The target is the sulfur carrier subunit of molybdopterin synthase from Bacillales, a small protein of molybdenum cofactor biosynthesis. Its site is a largely hydrophobic surface of strands and loops, edged with charged residues and running into the C-terminal tail.

Target sequence: MIKVLFFAHVKEKAGVYEASIDQNLMTVAQIRAYLKTTYEIGESDRVMIAVNEMYADDRREVRSGDVVAVIPPVSGG

Starting antibody Fv: VH: QVQLVESGGGVVQPGRSLRLSCAASGFTFGDYDMHWVRQAPGKGLEWVAVIFPDPDYTYSVDSVKGRFTISRDNSKNTLFLQMNSLRAEDTAVYYCAKQLSPEIIFGAMGVWGQGTTVTVSS VL: QSVLTQPPSVSAAPGQKVTISCSGSSSSLRLLSFSWYQQLPGTAPKLLIYDNNKRASGIPDRFSGSKSGTSTTLGITGLQTGDEADYYCGTGDFELDGVVFGGGTKLTVL

All structures and binding effects described here are computed, and none has been measured. Numbering is sequential along each chain. Antibody residues are marked heavy or light, and unmarked residues belong to the target. Each variant is compared with the baseline, the best design up to that point.

The first variant is light Leu31Tyr + Leu32Thr, in CDR-L1, where the first leucine lies against target Leu5 and Val67 and the second against Glu53. Predicted affinity is higher, and the pair enters the baseline. The tyrosine keeps both hydrophobic partners and reaches Lys3, the threonine only grazes Glu53, and heavy Asp56 gains a backbone hydrogen bond with Val74. Broader coverage by the ring may help, though the two mutations are not separated.

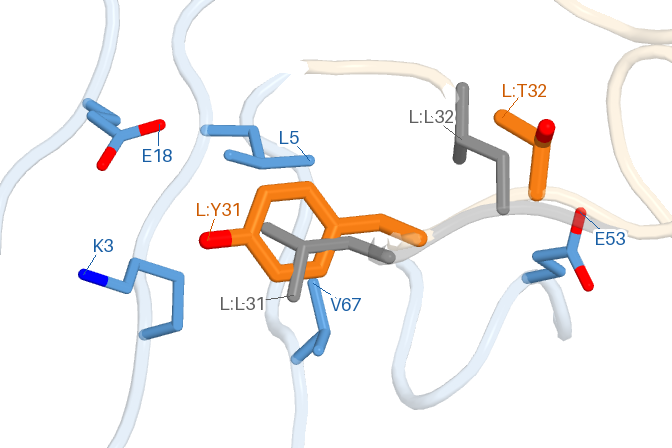
Light Leu31Tyr + Leu32Thr, with old side chains gray, new ones orange, and target Lys3, Leu5, Glu18, Glu53 and Val67 blue. In every panel, a dashed line is a polar contact in that particular model; the text counts only contacts that most of the models share.

Heavy Asp56Tyr + light Phe94Gly + light Asp97Thr spans both chains. Heavy Asp56 has that backbone bond and a salt bridge to Arg46. Light Phe94 covers Leu5 and Phe7 and bonds to Lys11 through its backbone, while light Asp97 touches Phe7, hydrogen-bonds to the Ala8 backbone and pairs with Lys11. The calculation strongly disfavors the variant and cannot place it reliably. Removing two salt bridges and an aromatic ring is probably too much.

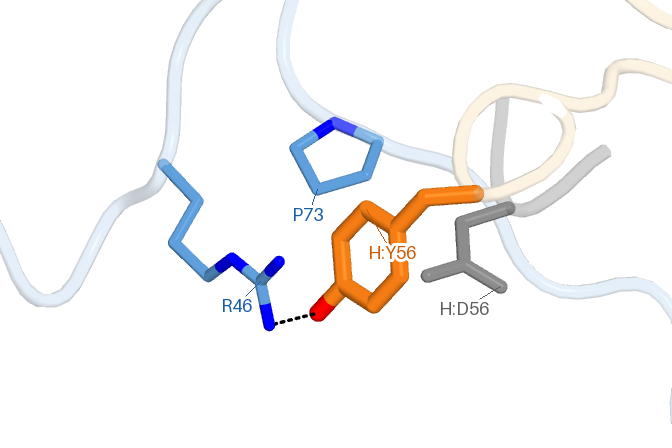
Heavy Asp56Tyr beside target Arg46 and Pro73.

Light Phe94Leu changes only the CDR-L3 ring over Leu5 and Phe7. Predicted affinity is far lower. No trustworthy binding mode emerges, which suggests that hydrophobicity alone is insufficient and that the ring's size and flat face matter.

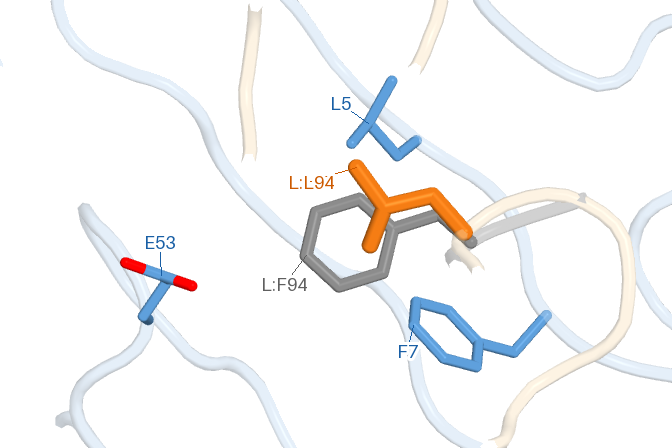
Light Phe94Leu laid onto the baseline pose, with target Leu5, Phe7 and Glu53.

In heavy Asp33Lys + Ile105Gln, the original aspartate hydrogen-bonds to Tyr55. The isoleucine, in CDR-H3, sits among Ala50, Glu53, Tyr55 and Ile71 and shares a backbone hydrogen bond with Glu53. This pair is heavily disfavored by the calculation. The complex is too uncertain to read contacts from, but a polar amide in a hydrophobic patch and a long cation near Tyr55 could each be costly.

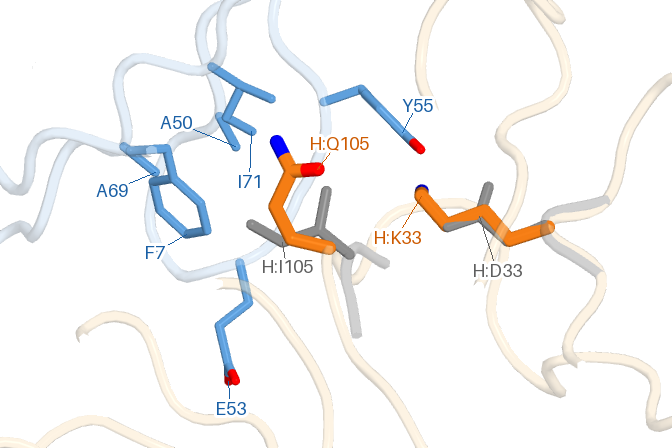
Heavy Asp33Lys + Ile105Gln laid onto the baseline pose, near target Ala50, Glu53, Tyr55 and Ile71.

Light Tyr31Arg replaces the ring lying across Lys3, Leu5 and Val67. Predicted affinity is lower. Arginine merely brushes Leu5 and Glu53, and hydrogen bonds from light Ser33 to Glu53 and light Phe94 to Lys11 are lost. A flexible cation seems poorly suited to a nonpolar patch bordered by a lysine.

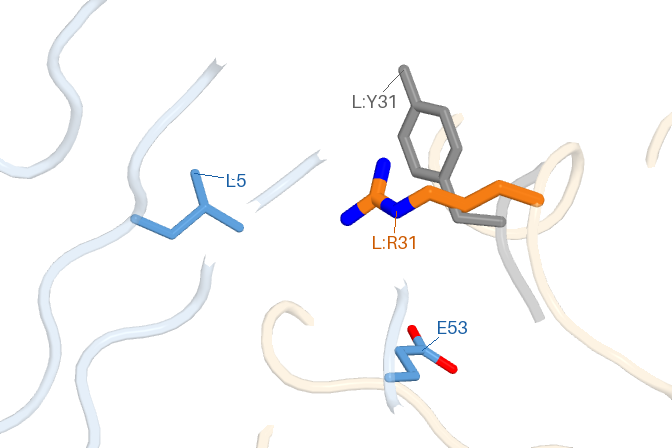
Light Tyr31Arg with target Leu5 and Glu53, the old binder laid onto the new pose.

Heavy Asp33Ala + light Arg30Glu + light Ala56Pro alters, respectively, the hydrogen-bond partner of Tyr55, a residue that grazes Glu18, and one with no persistent contact. The calculation favors this variant, and all three mutations are carried forward. None of the new residues touches the target consistently, so the contacts do not explain the gain. The bond to Tyr55 does appear dispensable.

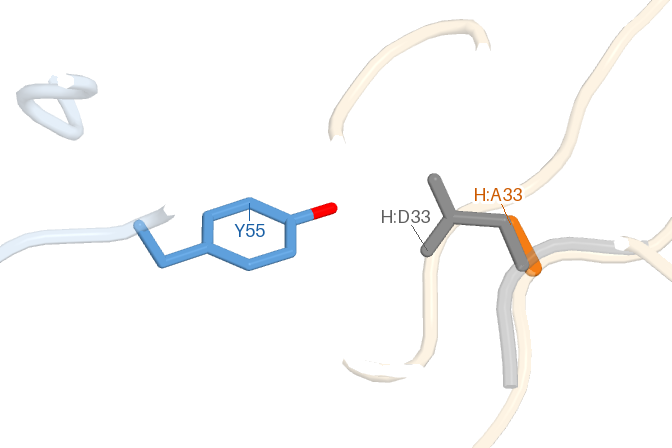
Heavy Asp33Ala beside target Tyr55.

Heavy Tyr57Thr changes a CDR-H2 residue that hydrogen-bonds to the Arg46 backbone and rests on Met48, Pro72 and Pro73. The result is much lower predicted affinity. Threonine retains Met48 and Pro73 but loses Pro72 and the hydrogen bond, and heavy Ile105 no longer packs against Glu53. The short side chain probably cannot both cover the prolines and reach the Arg46 backbone.

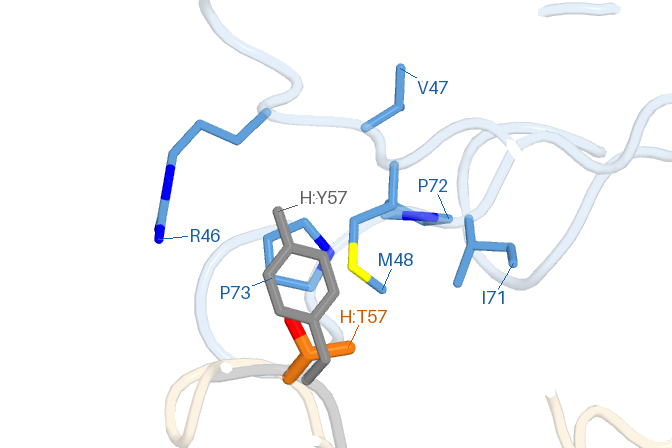
Heavy Tyr57Thr among target Arg46, Met48, Pro72 and Pro73.

Next comes heavy Glu103Gln + heavy Ile105Tyr + light Ser33Tyr. The glutamate touches Met54 and makes a backbone bond with Tyr55, the isoleucine occupies the patch around Ala50 and Ile71, and the serine holds Glu53 through both backbone and hydroxyl. The variant is disfavored by the calculation. Glutamine preserves its contacts and heavy Tyr105 adds Phe7 and Ala69, but light Tyr33 only leans on Glu53, without hydrogen bonds. Heavy Tyr59 and light Asp97 also lose Phe7, so the added bulk may displace useful neighbors.

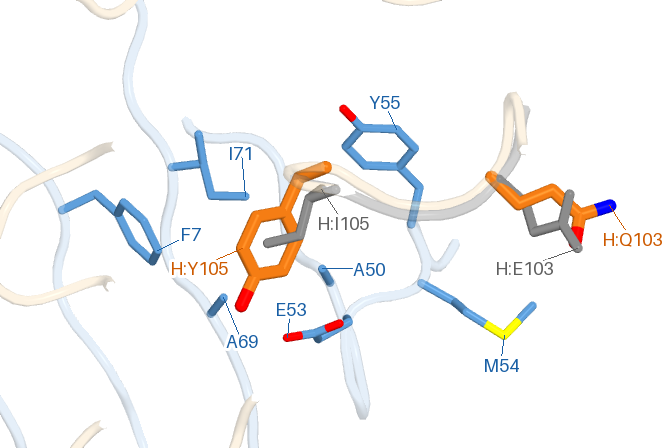
Heavy Glu103Gln + Ile105Tyr with target Phe7, Glu53, Met54, Tyr55 and Ala69.

Heavy Ile105Phe + heavy Phe106Ile + light Asp97Asn changes the same isoleucine, the adjacent ring on Phe7, and the salt-bridge partner of Lys11. Predicted affinity is far lower. Heavy Phe105 reaches Phe7 but leaves Ala50, heavy Ile106 makes only glancing contact, and heavy Phe52 comes away from Met48 and Tyr55. The asparagine hydrogen-bonds to Ala8 and Lys11 but lacks the charge. Both packing and electrostatics plausibly suffer.

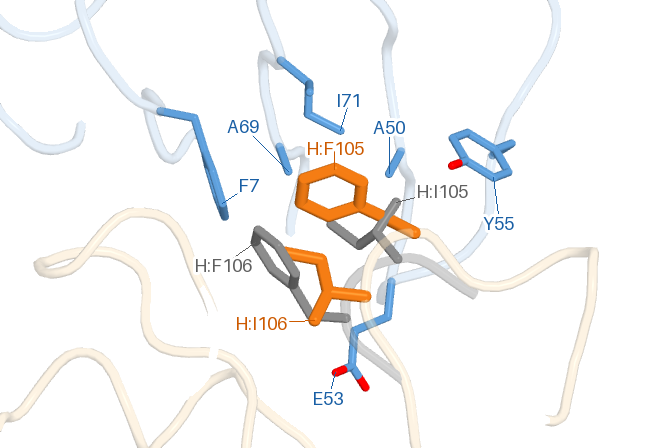
Heavy Ile105Phe + Phe106Ile against target Phe7, Ala50, Tyr55 and Ile71.

In heavy Ile104Thr + light Ser33Tyr + light Asp97Lys, the isoleucine starts against Glu53 and Met54, the serine bonded to Glu53, and the aspartate paired with Lys11. The calculation strongly disfavors the combination and finds no dependable pose. Repulsion between the new lysine and Lys11 is a reasonable suspect, although either of the other mutations could contribute.

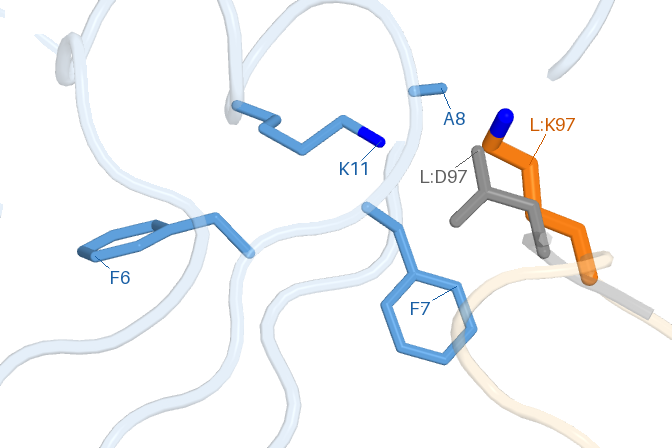
Light Asp97Lys near target Phe6, Phe7, Ala8 and Lys11.

Light Ser33Gly isolates the serine whose backbone and hydroxyl both bond to Glu53. On its own, it gives much lower predicted affinity. The backbone bond survives and the side-chain bond goes. The hydroxyl therefore looks important for satisfying the carboxylate, and glycine may also loosen the loop.

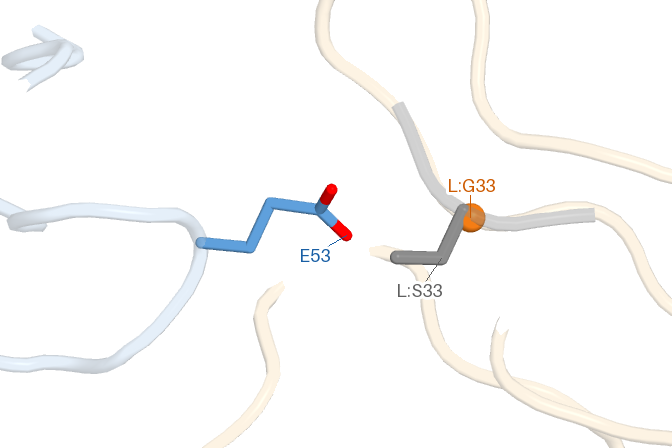
Light Ser33Gly beside target Glu53.

Light Asp97Phe puts a ring in place of the carboxylate that engages Phe7, the Ala8 backbone and Lys11. It is strongly disfavored by the calculation. Phenylalanine lies against Phe7 and Ile71 but makes neither polar interaction, while heavy Tyr59 loses Phe7 and heavy Ile104 loses Glu53 and Met54. Extra nonpolar contact apparently cannot replace a well-placed negative charge.

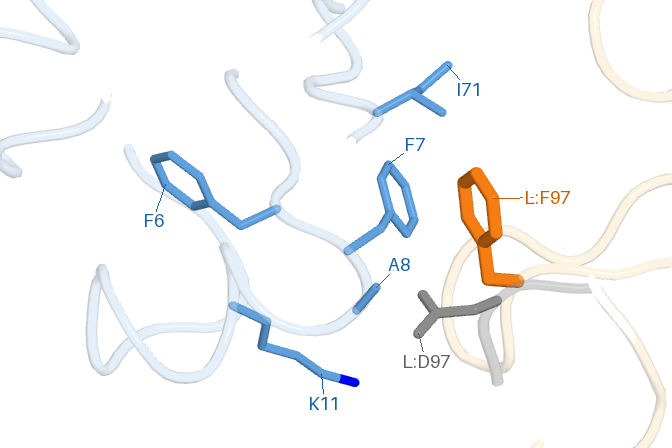
Light Asp97Phe with target Phe7, Ala8, Lys11 and Ile71.

Heavy Glu103Pro changes the residue that touches Met54 and bonds backbone to backbone with Tyr55. Predicted affinity comes out far lower. Proline keeps both interactions, and only the contact of heavy Ile104 with Met54 disappears, which hardly explains so large an effect. Strain in CDR-H3 or the missing charge may be responsible.

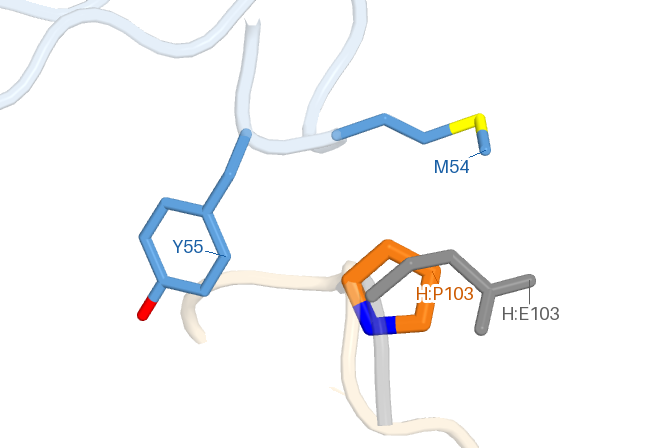
Heavy Glu103Pro alongside target Met54 and Tyr55.

Heavy Asp56Met + heavy Tyr59Trp + light Tyr31His replaces the partner of Arg46 and two tyrosines. Heavy Tyr59 contacts Phe7, Ile71 and Val74 and bonds to the Pro72 backbone, while light Tyr31 covers Lys3, Leu5 and Val67. The calculation disfavors this variant by a wide margin. Methionine touches Arg46 and Pro73 without a salt bridge, tryptophan gains Ala8 but gives up Val74 and the hydrogen bond, and histidine loses Leu5. Any of these losses could matter.

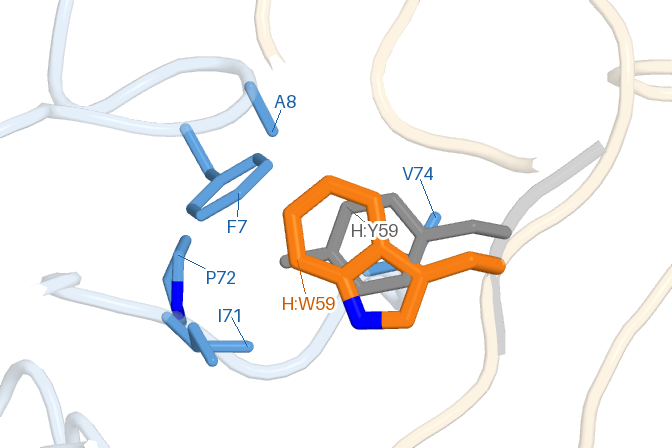
Heavy Tyr59Trp among target Phe7, Ala8, Ile71, Pro72 and Val74.

Light Gly92Leu adds a side chain at a CDR-L3 position with no stable target contact. Predicted affinity is higher, and the mutation joins the baseline. Leucine settles against Phe7, and heavy Lys65 in the framework now meets Gly77, although light Glu95 loses its backbone bond to Lys11. The leucine probably fills vacant space beside Phe7 without evicting that ring's other partners.

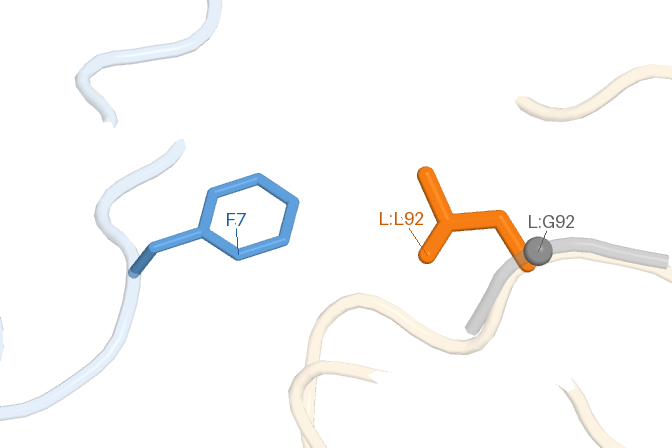
Light Gly92Leu beside target Phe7.

Heavy Ile105Val + light Tyr31Phe trims a carbon from the residue among Ala50, Glu53, Tyr55 and Ile71, and the hydroxyl from the ring on Lys3, Leu5 and Val67. Predicted affinity is essentially unchanged, and the baseline stays. Phenylalanine keeps the tyrosine's partners, suggesting that the ring matters more than the hydroxyl. Valine retains the backbone bond but packs only against Tyr55 and Ile71, and heavy Phe52 loses Met48 and Tyr55. The mutations may each be neutral or may offset one another.

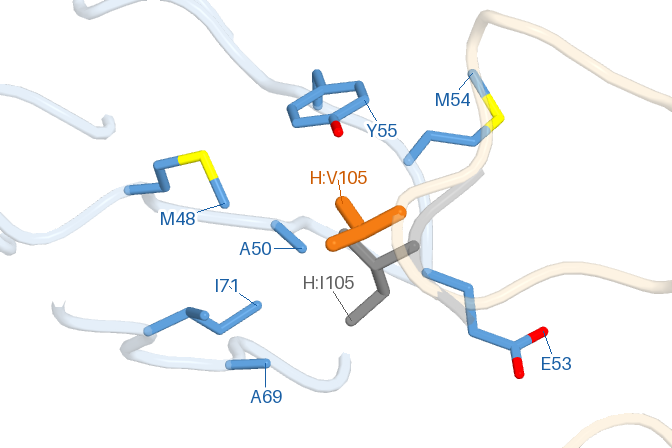
Heavy Ile105Val with target Met48, Ala50, Glu53, Tyr55 and Ile71.

The best design overall carries heavy Asp33Ala together with light Arg30Glu + Leu31Tyr + Leu32Thr + Ala56Pro + Gly92Leu. Its predicted affinity is far higher than that of the starting antibody, and its interface is modelled with confidence.

Final sequence: VH: QVQLVESGGGVVQPGRSLRLSCAASGFTFGDYAMHWVRQAPGKGLEWVAVIFPDPDYTYSVDSVKGRFTISRDNSKNTLFLQMNSLRAEDTAVYYCAKQLSPEIIFGAMGVWGQGTTVTVSS VL: QSVLTQPPSVSAAPGQKVTISCSGSSSSLEYTSFSWYQQLPGTAPKLLIYDNNKRPSGIPDRFSGSKSGTSTTLGITGLQTGDEADYYCGTLDFELDGVVFGGGTKLTVL

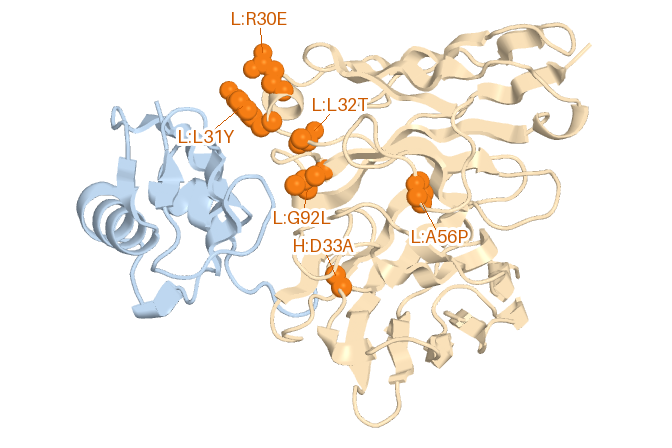
The whole final complex, with the target pale blue, the binder pale orange, and side chains that differ from the start as orange spheres.

For this target, the predictions favor a binder that surrounds Phe7 with hydrophobic side chains: aromatic rings at light 94, heavy 59 and heavy 106, plus leucine at light 92. They also favor tyrosine or phenylalanine at light 31 over Leu5 and Val67, tyrosine at heavy 57 against Met48 and the prolines, and a compact branched residue at heavy 105. The preferred polar anchors are light Asp97 for Lys11 and the Ala8 backbone, light Ser33 for Glu53, and heavy Asp56 for Arg46, with the CDR-H3 backbone bonded along Glu53 and Tyr55. The evidence at heavy 56, 59, 105 and 106 is less direct, because these change only alongside other positions.

The calculations argue against shrinking the rings at light 94 and heavy 57, removing the hydroxyl at light 33 or the carboxylate at light 97, and placing arginine at light 31 or proline at heavy 103. Added bulk fares best where it covers free hydrophobic surface and leaves the polar anchors in place.